Mutational analysis of a nanobody designed against Imm1

The target was the Micromonospora immunity protein Imm1, from a predicted polymorphic toxin system.

Target sequence, possibly a single domain: MTYRIIWTGNNRVVSSVAEVDAALDEAATASVASLPVVVTVLPAGSEHLSPFDDDFPDSLEVGIGHPDRGFVRWMGDGGGYGYEPGLSPGPDGLRFDYGGQPVFPEPDELRVTPVATLQAVRDFISTGTRPAHLLWRTPMDAH

Starting nanobody, numbered sequentially along the chain: QVQLQESGGGLVQAGGSLRLSCAASGNTSGIAPMGWYRQAPGKEREFVAAIFINGFPFYADSVKGRFTISRDNAKNTVYLQMNSLKPEDTAVYYCASDRDSYWGQGTQVTVSS

Computed backbone of the complex, before any changes:
Amino acid sequence: MTYRIIWTGNNRVVSSVAEVDAALDEAATASVASLPVVVTVLPAGSEHLSPFDDDFPDSLEVGIGHPDRGFVRWMGDGGGYGYEPGLSPGPDGLRFDYGGQPVFPEPDELRVTPVATLQAVRDFISTGTRPAHLLWRTPMDAH
Amino acid sequence: QVQLQESGGGLVQAGGSLRLSCAASGNTSGIAPMGWYRQAPGKEREFVAAIFINGFPFYADSVKGRFTISRDNAKNTVYLQMNSLKPEDTAVYYCASDRDSYWGQGTQVTVSS
């Protein structure tokens, strides 16, 4: 399966873990000179489909480049944010660059280490499924 | 809440060009994709184009190569440049943001032969 890896100013088509690792390393290295970044991972060939439709292919978004915390967001069935049990909520106000827009994940969305965040992308591109090394929670209902 | 305002529709001869704009206001903390659907009389609404906040575009096959979507994140505005227009492009064009929640009022595009 071929995937598209997107972060600010960059758009790469990858078909192997080695190509994914190279793209993620480049994205994380850029974040040392600037903010940590959000990386979008889409199946290749999704470019003609509506991202508004329920049948849009499963995809992943990750926050990388911060030394202590990342996030993993599942954009497929069930949705949710991945977390490592035993890792406390992350800091308030942690800023990521999402295509030139600042985003600030909630502390309970920042319950993933940088290593586990990168592994989530490798697992997704290898399996096409929601990464299994993390536990998953959906956003809490306001009730 | 998000409010969407379309502009730029009109009457144009086949082969001509139009540029649509959609400005978003209100709570625009800008994660949602924005894009365009269109609806011709007697037909179901169909996807035209969308763009993620990171600039990655999506196009229906019927418009790919003729239409270009872009966005200006500082202005929360999405543009649809429509070139090589055909009579079958005649429709009301609706701006959309978020899957289920926000639609504009629509702007009429009419392409005469």

All structures and effects on binding were computed rather than measured, and they may be mistaken.

The first mutant, Ile31Val/Asp98Thr, made essentially no difference to predicted binding. In CDR1 of the binder, Ile31 had rested against target Tyr98 and Val103, whereas the shorter valine made no lasting contact. Binder residue 98, in CDR3, only grazed target Phe52 in either form. The Ile31 contacts therefore seemed dispensable, and the starting design remained the reference, the best design so far.

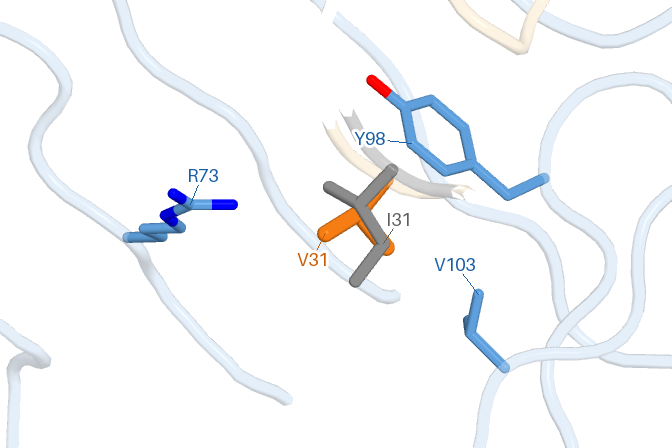
Ile31Val near target Arg73, Tyr98 and Val103, with the old side chain in gray, the new one in orange and target residues in blue. Here and below, any dashes link polar atoms that lie close in one sampled model; only those that persist from model to model count as bonds in the text.

Against the target, Pro33Phe/Met34Tyr showed no appreciable predicted change from the reference. Binder Pro33 had contacted target Phe52, and the phenylalanine reached Pro51 as well, while its neighbor at 34 stayed peripheral. Binder Phe47 gained contact with target Phe52, but binder Ala50 lost it, and binder Tyr37 lost its hydrogen bond to target Asp53. These changes may have offset one another, and neither mutation was kept.

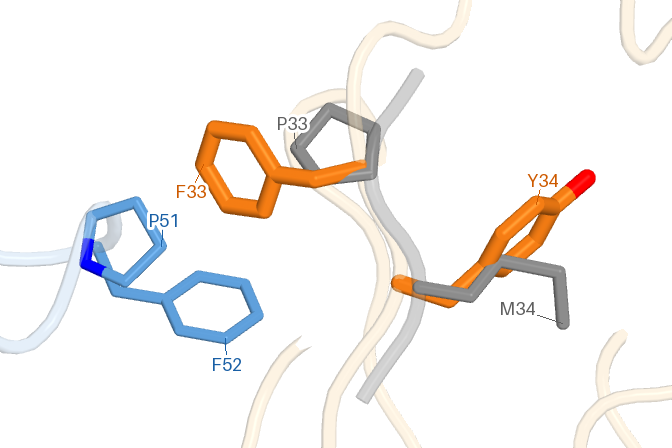
Pro33Phe/Met34Tyr beside target Pro51 and Phe52.

By the model's reckoning, Ile31Thr/Pro33Asn was a stronger binder than the reference. Binder Thr31 gave up the contacts with target Tyr98 and Val103, and Asn33 lay against target Phe52 much as the proline had. With no contact gained, the interface did not explain the improvement, nor could either mutation be credited alone. Both were carried into the new reference.

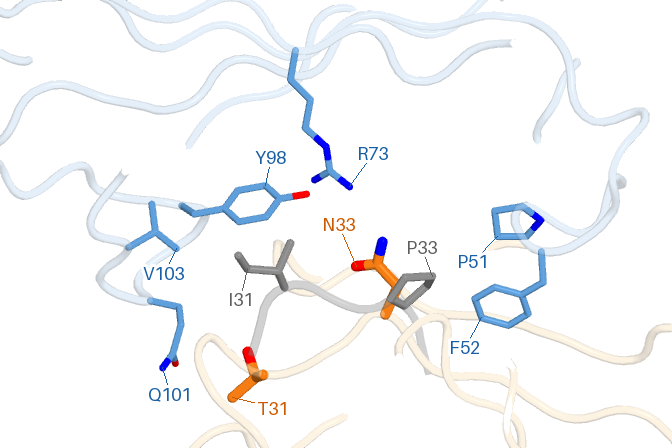
Ile31Thr/Pro33Asn with target Pro51, Phe52, Tyr98 and Val103.

The computed verdict on Met34Ala/Phe52Tyr was that binding worsened. In CDR2, binder Phe52 had contacted target Pro51 in the reference, and the tyrosine added Thr40 and Leu42. Binder residue 34 remained marginal, but framework Tyr37 no longer packed against target Phe52. A poorly accommodated hydroxyl or a cavity left by the methionine could have outweighed the added contacts, and the pair was discarded.

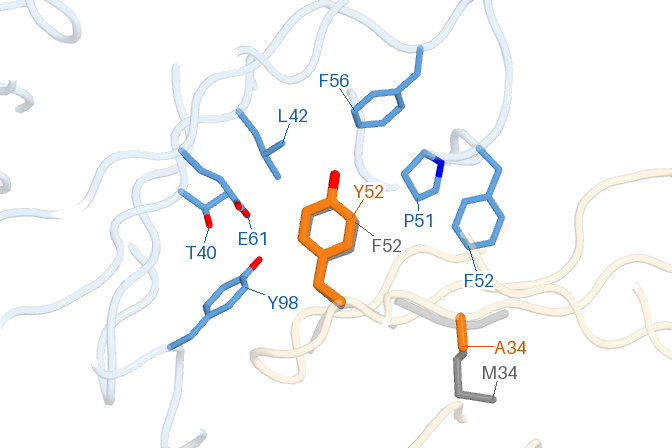
Met34Ala/Phe52Tyr with target Thr40, Leu42, Pro51 and Phe52.

The predicted effect of Asn33Leu/Ala50Thr was unfavorable for binding. Binder Leu33 added target Pro51 to the existing contact with target Phe52, but Thr50 in CDR2 lost the alanine's contact with that proline, as did binder Phe47. A branched side chain at 50 may have crowded this target loop, although its effect was not isolated. The reference was unchanged.

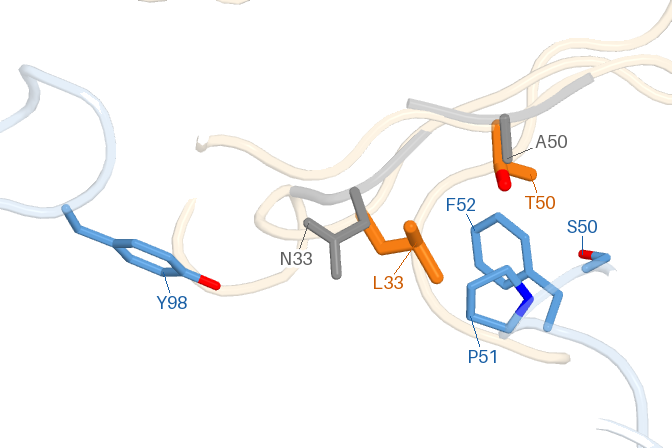
Asn33Leu/Ala50Thr near target Ser50, Pro51 and Phe52.

On the predictions, Asn33Phe/Asn54Glu was a gain for binding. Binder Phe33 covered target Pro51 as well as Phe52, offering a flat nonpolar face to two rings. In CDR2, Asn54 had contacted only target Tyr98 in the reference. Glu54 instead lay along target Ile6, Trp7 and Thr8, hydrogen-bonded to Thr40 and formed a backbone-to-backbone hydrogen bond with Gly9, despite the nearby like charge of target Glu61. Elsewhere, binder Phe52 gained target Ile6 and Phe56, and binder Asn73 bonded to the backbone of target Gly99, while binder Ala50, Ile53 and Phe56 each lost a contact. Since Phe33 had brought no net benefit earlier, the glutamate was the likelier contributor, though the backgrounds differed. This mutant became the reference.

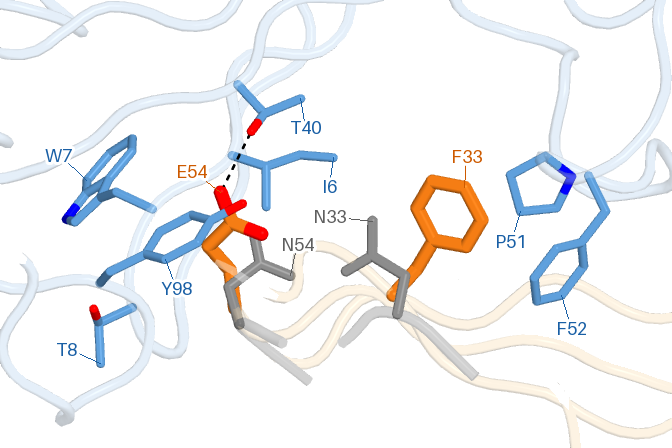
Asn33Phe/Asn54Glu with target Ile6, Trp7, Thr8, Thr40, Pro51 and Phe52.

Phe52Leu/Ala96Ile was computed to be an improvement on the reference. Binder Leu52 kept target Ile6 and Thr40 but released target Pro51 and Phe56, while Ile96 in CDR3 presented a larger hydrophobic side chain than alanine to target Phe52. Binder Ala50 regained target Phe52 and Glu54 picked up target Tyr98, although binder Phe58 lost target Pro51. The two aliphatic residues may together have allowed a closer fit, and both were carried forward.

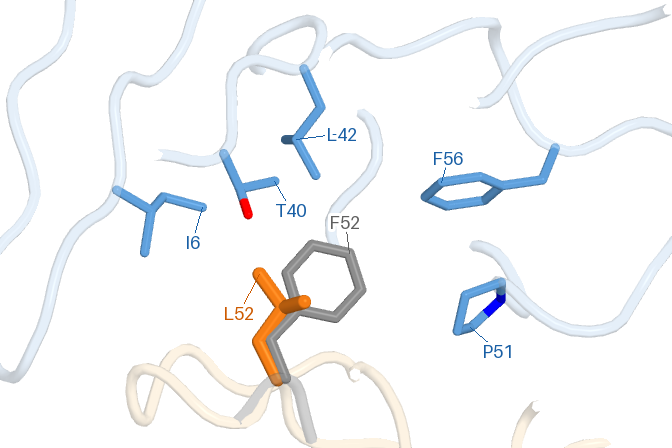
Phe52Leu with target Ile6, Thr40, Leu42, Pro51 and Phe56.

In the model, Ala50Arg/Ile96Asp was a far weaker binder than the reference. Binder Ala50 and Ile96 had both packed against target Phe52, and Ala50 against Pro51 too. The mutant could not be placed reliably on the target, so its contacts were unknown. Forcing charged groups against this nonpolar patch was a plausible cause, and the pair was rejected.

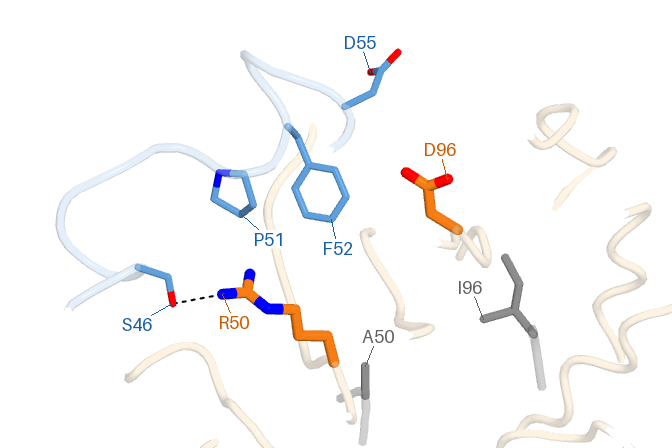
Ala50Arg/Ile96Asp near target Ser46, Pro51, Phe52 and Asp55.

For Met34Ile/Glu54Gly, the verdict was that predicted binding worsened sharply. Binder residue 34 again hardly met the target. Gly54, however, lost the glutamate's packing and both hydrogen bonds, and merely brushed target Tyr98 and Gly99. Binder Leu52 and Phe56 also lost target Ile6 and Asn11, respectively. New contacts elsewhere, including a hydrogen bond from the binder Gly30 backbone to target Arg73, did not compensate. The pattern suggested that Glu54 anchored CDR2, and the reference was retained.

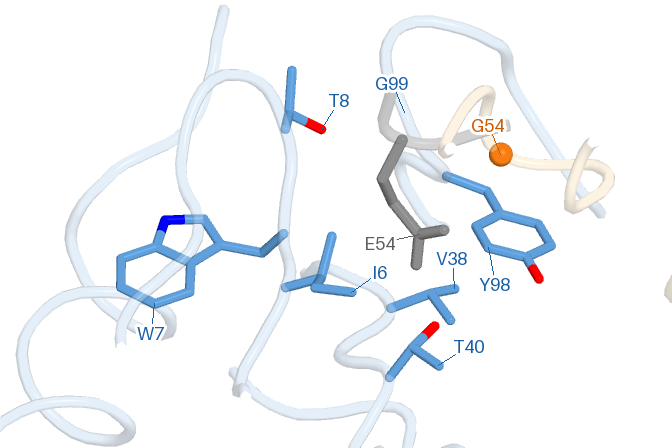
Glu54Gly with target Ile6, Trp7, Thr8, Thr40, Tyr98 and Gly99.

Phe58Trp/Tyr59Arg had an unfavorable modelled effect on binding. Binder Phe58, in CDR2, had contacted target Ser46, Glu47 and Phe56. The tryptophan kept the last two, added Leu42 and Pro51, and hydrogen-bonded to the Ser46 backbone. Binder Arg59 preserved the tyrosine's backbone hydrogen bond with target Glu47. These richer contacts did not account for the decline, and neither mutation was adopted.

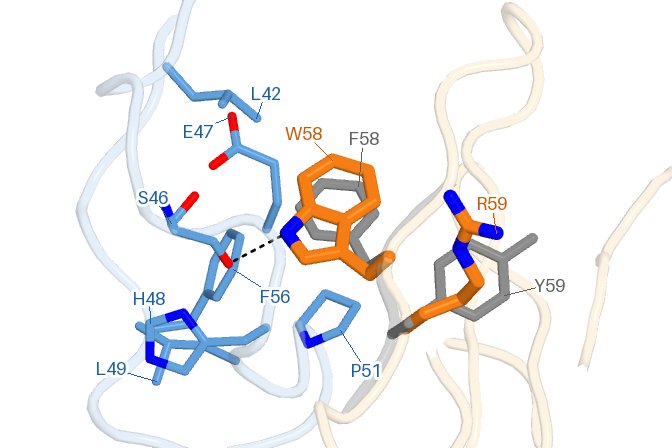
Phe58Trp/Tyr59Arg with target Leu42, Ser46, Glu47, Pro51 and Phe56.

As far as the predictions went, Ser29Ala/Ala32Gly left binding much as it was. In CDR1, binder Ser29 had skimmed target Val103, and Ala32 had skimmed target Glu61 and Tyr98. Only a faint contact between Gly32 and Tyr98 survived, suggesting that these side chains had contributed little. The reference stood.

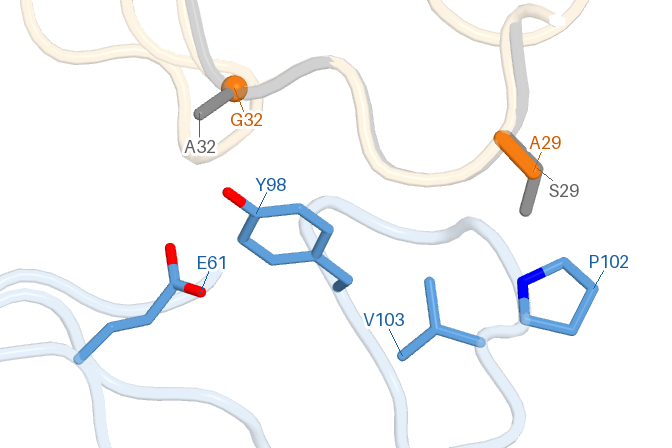
Ser29Ala/Ala32Gly near target Glu61, Tyr98, Pro102 and Val103.

Against the target, Ser29Leu/Phe56Tyr was a predicted regression from the reference. Binder Leu29 made only glancing contact with target Pro102 and Val103. In CDR2, Tyr56 retained the phenylalanine's packing against target Arg4, Ile6, Asn11 and Glu47, and added hydrogen bonds to Arg4 and Glu47. Such bonds need not repay the cost of stripping water from polar groups, but the contacts gave no clear reason for the loss. The pair was set aside.

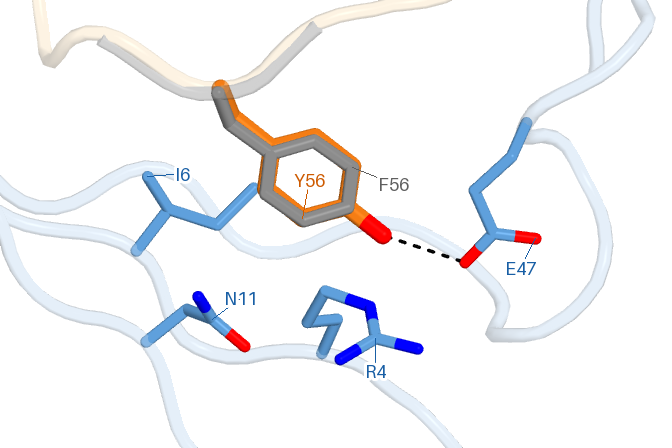
Phe56Tyr with target Arg4, Ile6, Asn11 and Glu47.

The model judged Ile53Tyr/Ile96Tyr a weaker binder than the reference. Binder Tyr53, in CDR2, extended the isoleucine's contact with target Tyr98 to Gly99 and Gln101, while Tyr96 still lay against target Phe52. Binder Glu54 gained a hydrogen bond to the backbone of target Thr40. No lost contact explained the result, although one or both rings may have been too bulky. Both isoleucines were retained.

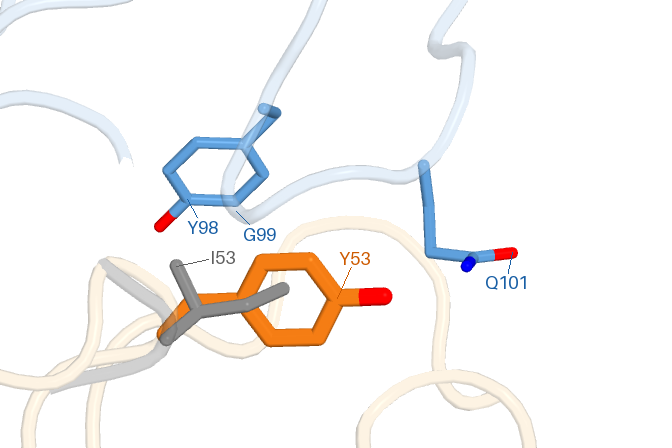
Ile53Tyr beside target Tyr98, Gly99 and Gln101.

With Phe33Tyr/Asp98Thr, computed binding held steady. Binder Tyr33 covered target Pro51 and Phe52 as the phenylalanine had, suggesting that the hydroxyl was tolerated but added little. Binder residue 98 again stayed at the fringe of target Phe52, and the reference was not replaced.

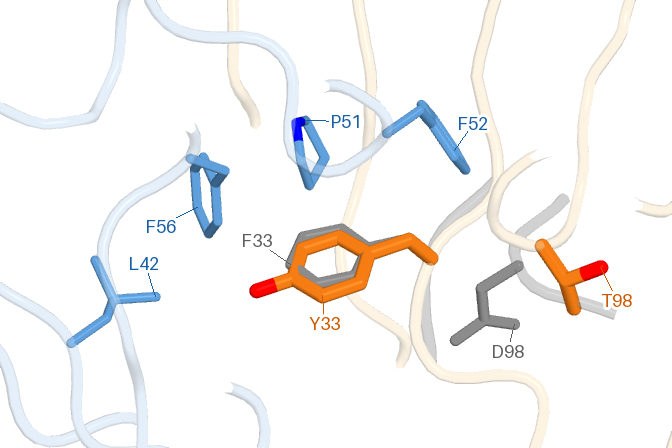
Phe33Tyr/Asp98Thr with target Leu42, Pro51, Phe52 and Phe56.

The expected effect of Ile53Trp/Phe58Lys was strongly unfavorable for binding. Binder Ile53 had rested on target Tyr98, and Phe58 on target Ser46, Glu47 and Phe56, but the mutant yielded no trustworthy binding geometry. Excess bulk at 53 or replacement of the ring at 58 with a flexible, charged chain could have been responsible. Neither mutation was kept.

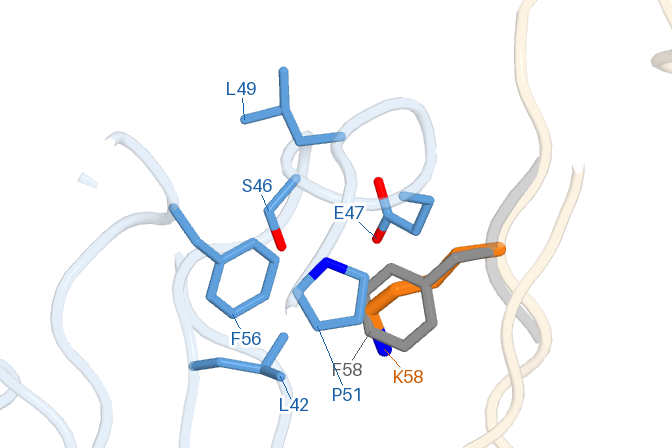
Phe58Lys, with the mutant superimposed on the reference pose, near target Leu42, Ser46, Glu47, Pro51 and Phe56.

On the predictions, Pro57Tyr/Ser97Trp was a large loss for binding. Binder residue 57, in CDR2, only brushed target Glu47 before and after, while Trp97 in CDR3 lost the serine's slight contact with target Phe52. The binder nevertheless shifted on the target: its Thr31 formed hydrogen bonds to target Glu61 and Arg73, and its Glu54 came away from target Ile6, Trp7 and Thr8. Removing the rigid proline or adding the large indole may have altered loop shape, and the pair was rejected.

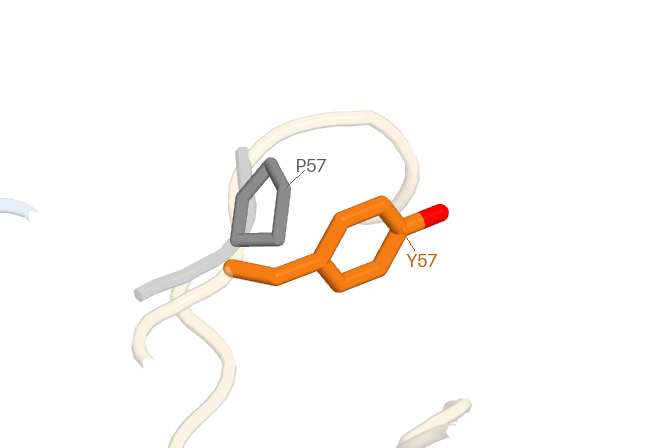
Pro57Tyr, with no target residue near enough to be drawn.

The best design overall thus differed from the start by Ile31Thr/Pro33Phe/Phe52Leu/Asn54Glu/Ala96Ile. It was predicted to bind far better, with a confidently modelled interface.

Final sequence: QVQLQESGGGLVQAGGSLRLSCAASGNTSGTAFMGWYRQAPGKEREFVAAILIEGFPFYADSVKGRFTISRDNAKNTVYLQMNSLKPEDTAVYYCISDRDSYWGQGTQVTVSS

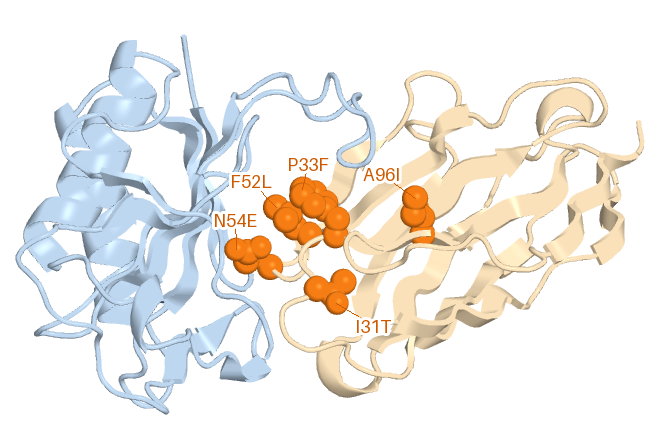
The final complex, with the target in pale blue, the binder in pale orange and side chains that differ from the start as orange spheres.

Taken together, the predictions favored a nonpolar surround for target Pro51 and Phe52, formed by an aromatic residue at binder position 33, a small alanine at 50 and an isoleucine at 96. Framework Tyr37 and Phe47 completed it, with Tyr37 hydrogen-bonding to target Ser50 and Asp53, though neither was varied. On the neighboring strands, they favored binder Leu52 against target Ile6 and Thr40, Ile53 against target Tyr98, and Glu54 lying along target Ile6 to Gly9 and bonding to Thr40. Phenylalanines at binder positions 56 and 58 were preferred around target Glu47, which also paired with the backbone of binder residue 59. Binder positions 29, 31, 32 and 98 appeared to supply little direct contact.

The predictions argued against charges at binder positions 50 and 96, glycine at 54, lysine at 58, and large rings at 53, 57 and 97, with the caution that each was tested only alongside another mutation. Added contacts and hydrogen bonds repeatedly accompanied weaker predicted binding, so a good fit at the existing sites appeared to matter more than enlarging the interface.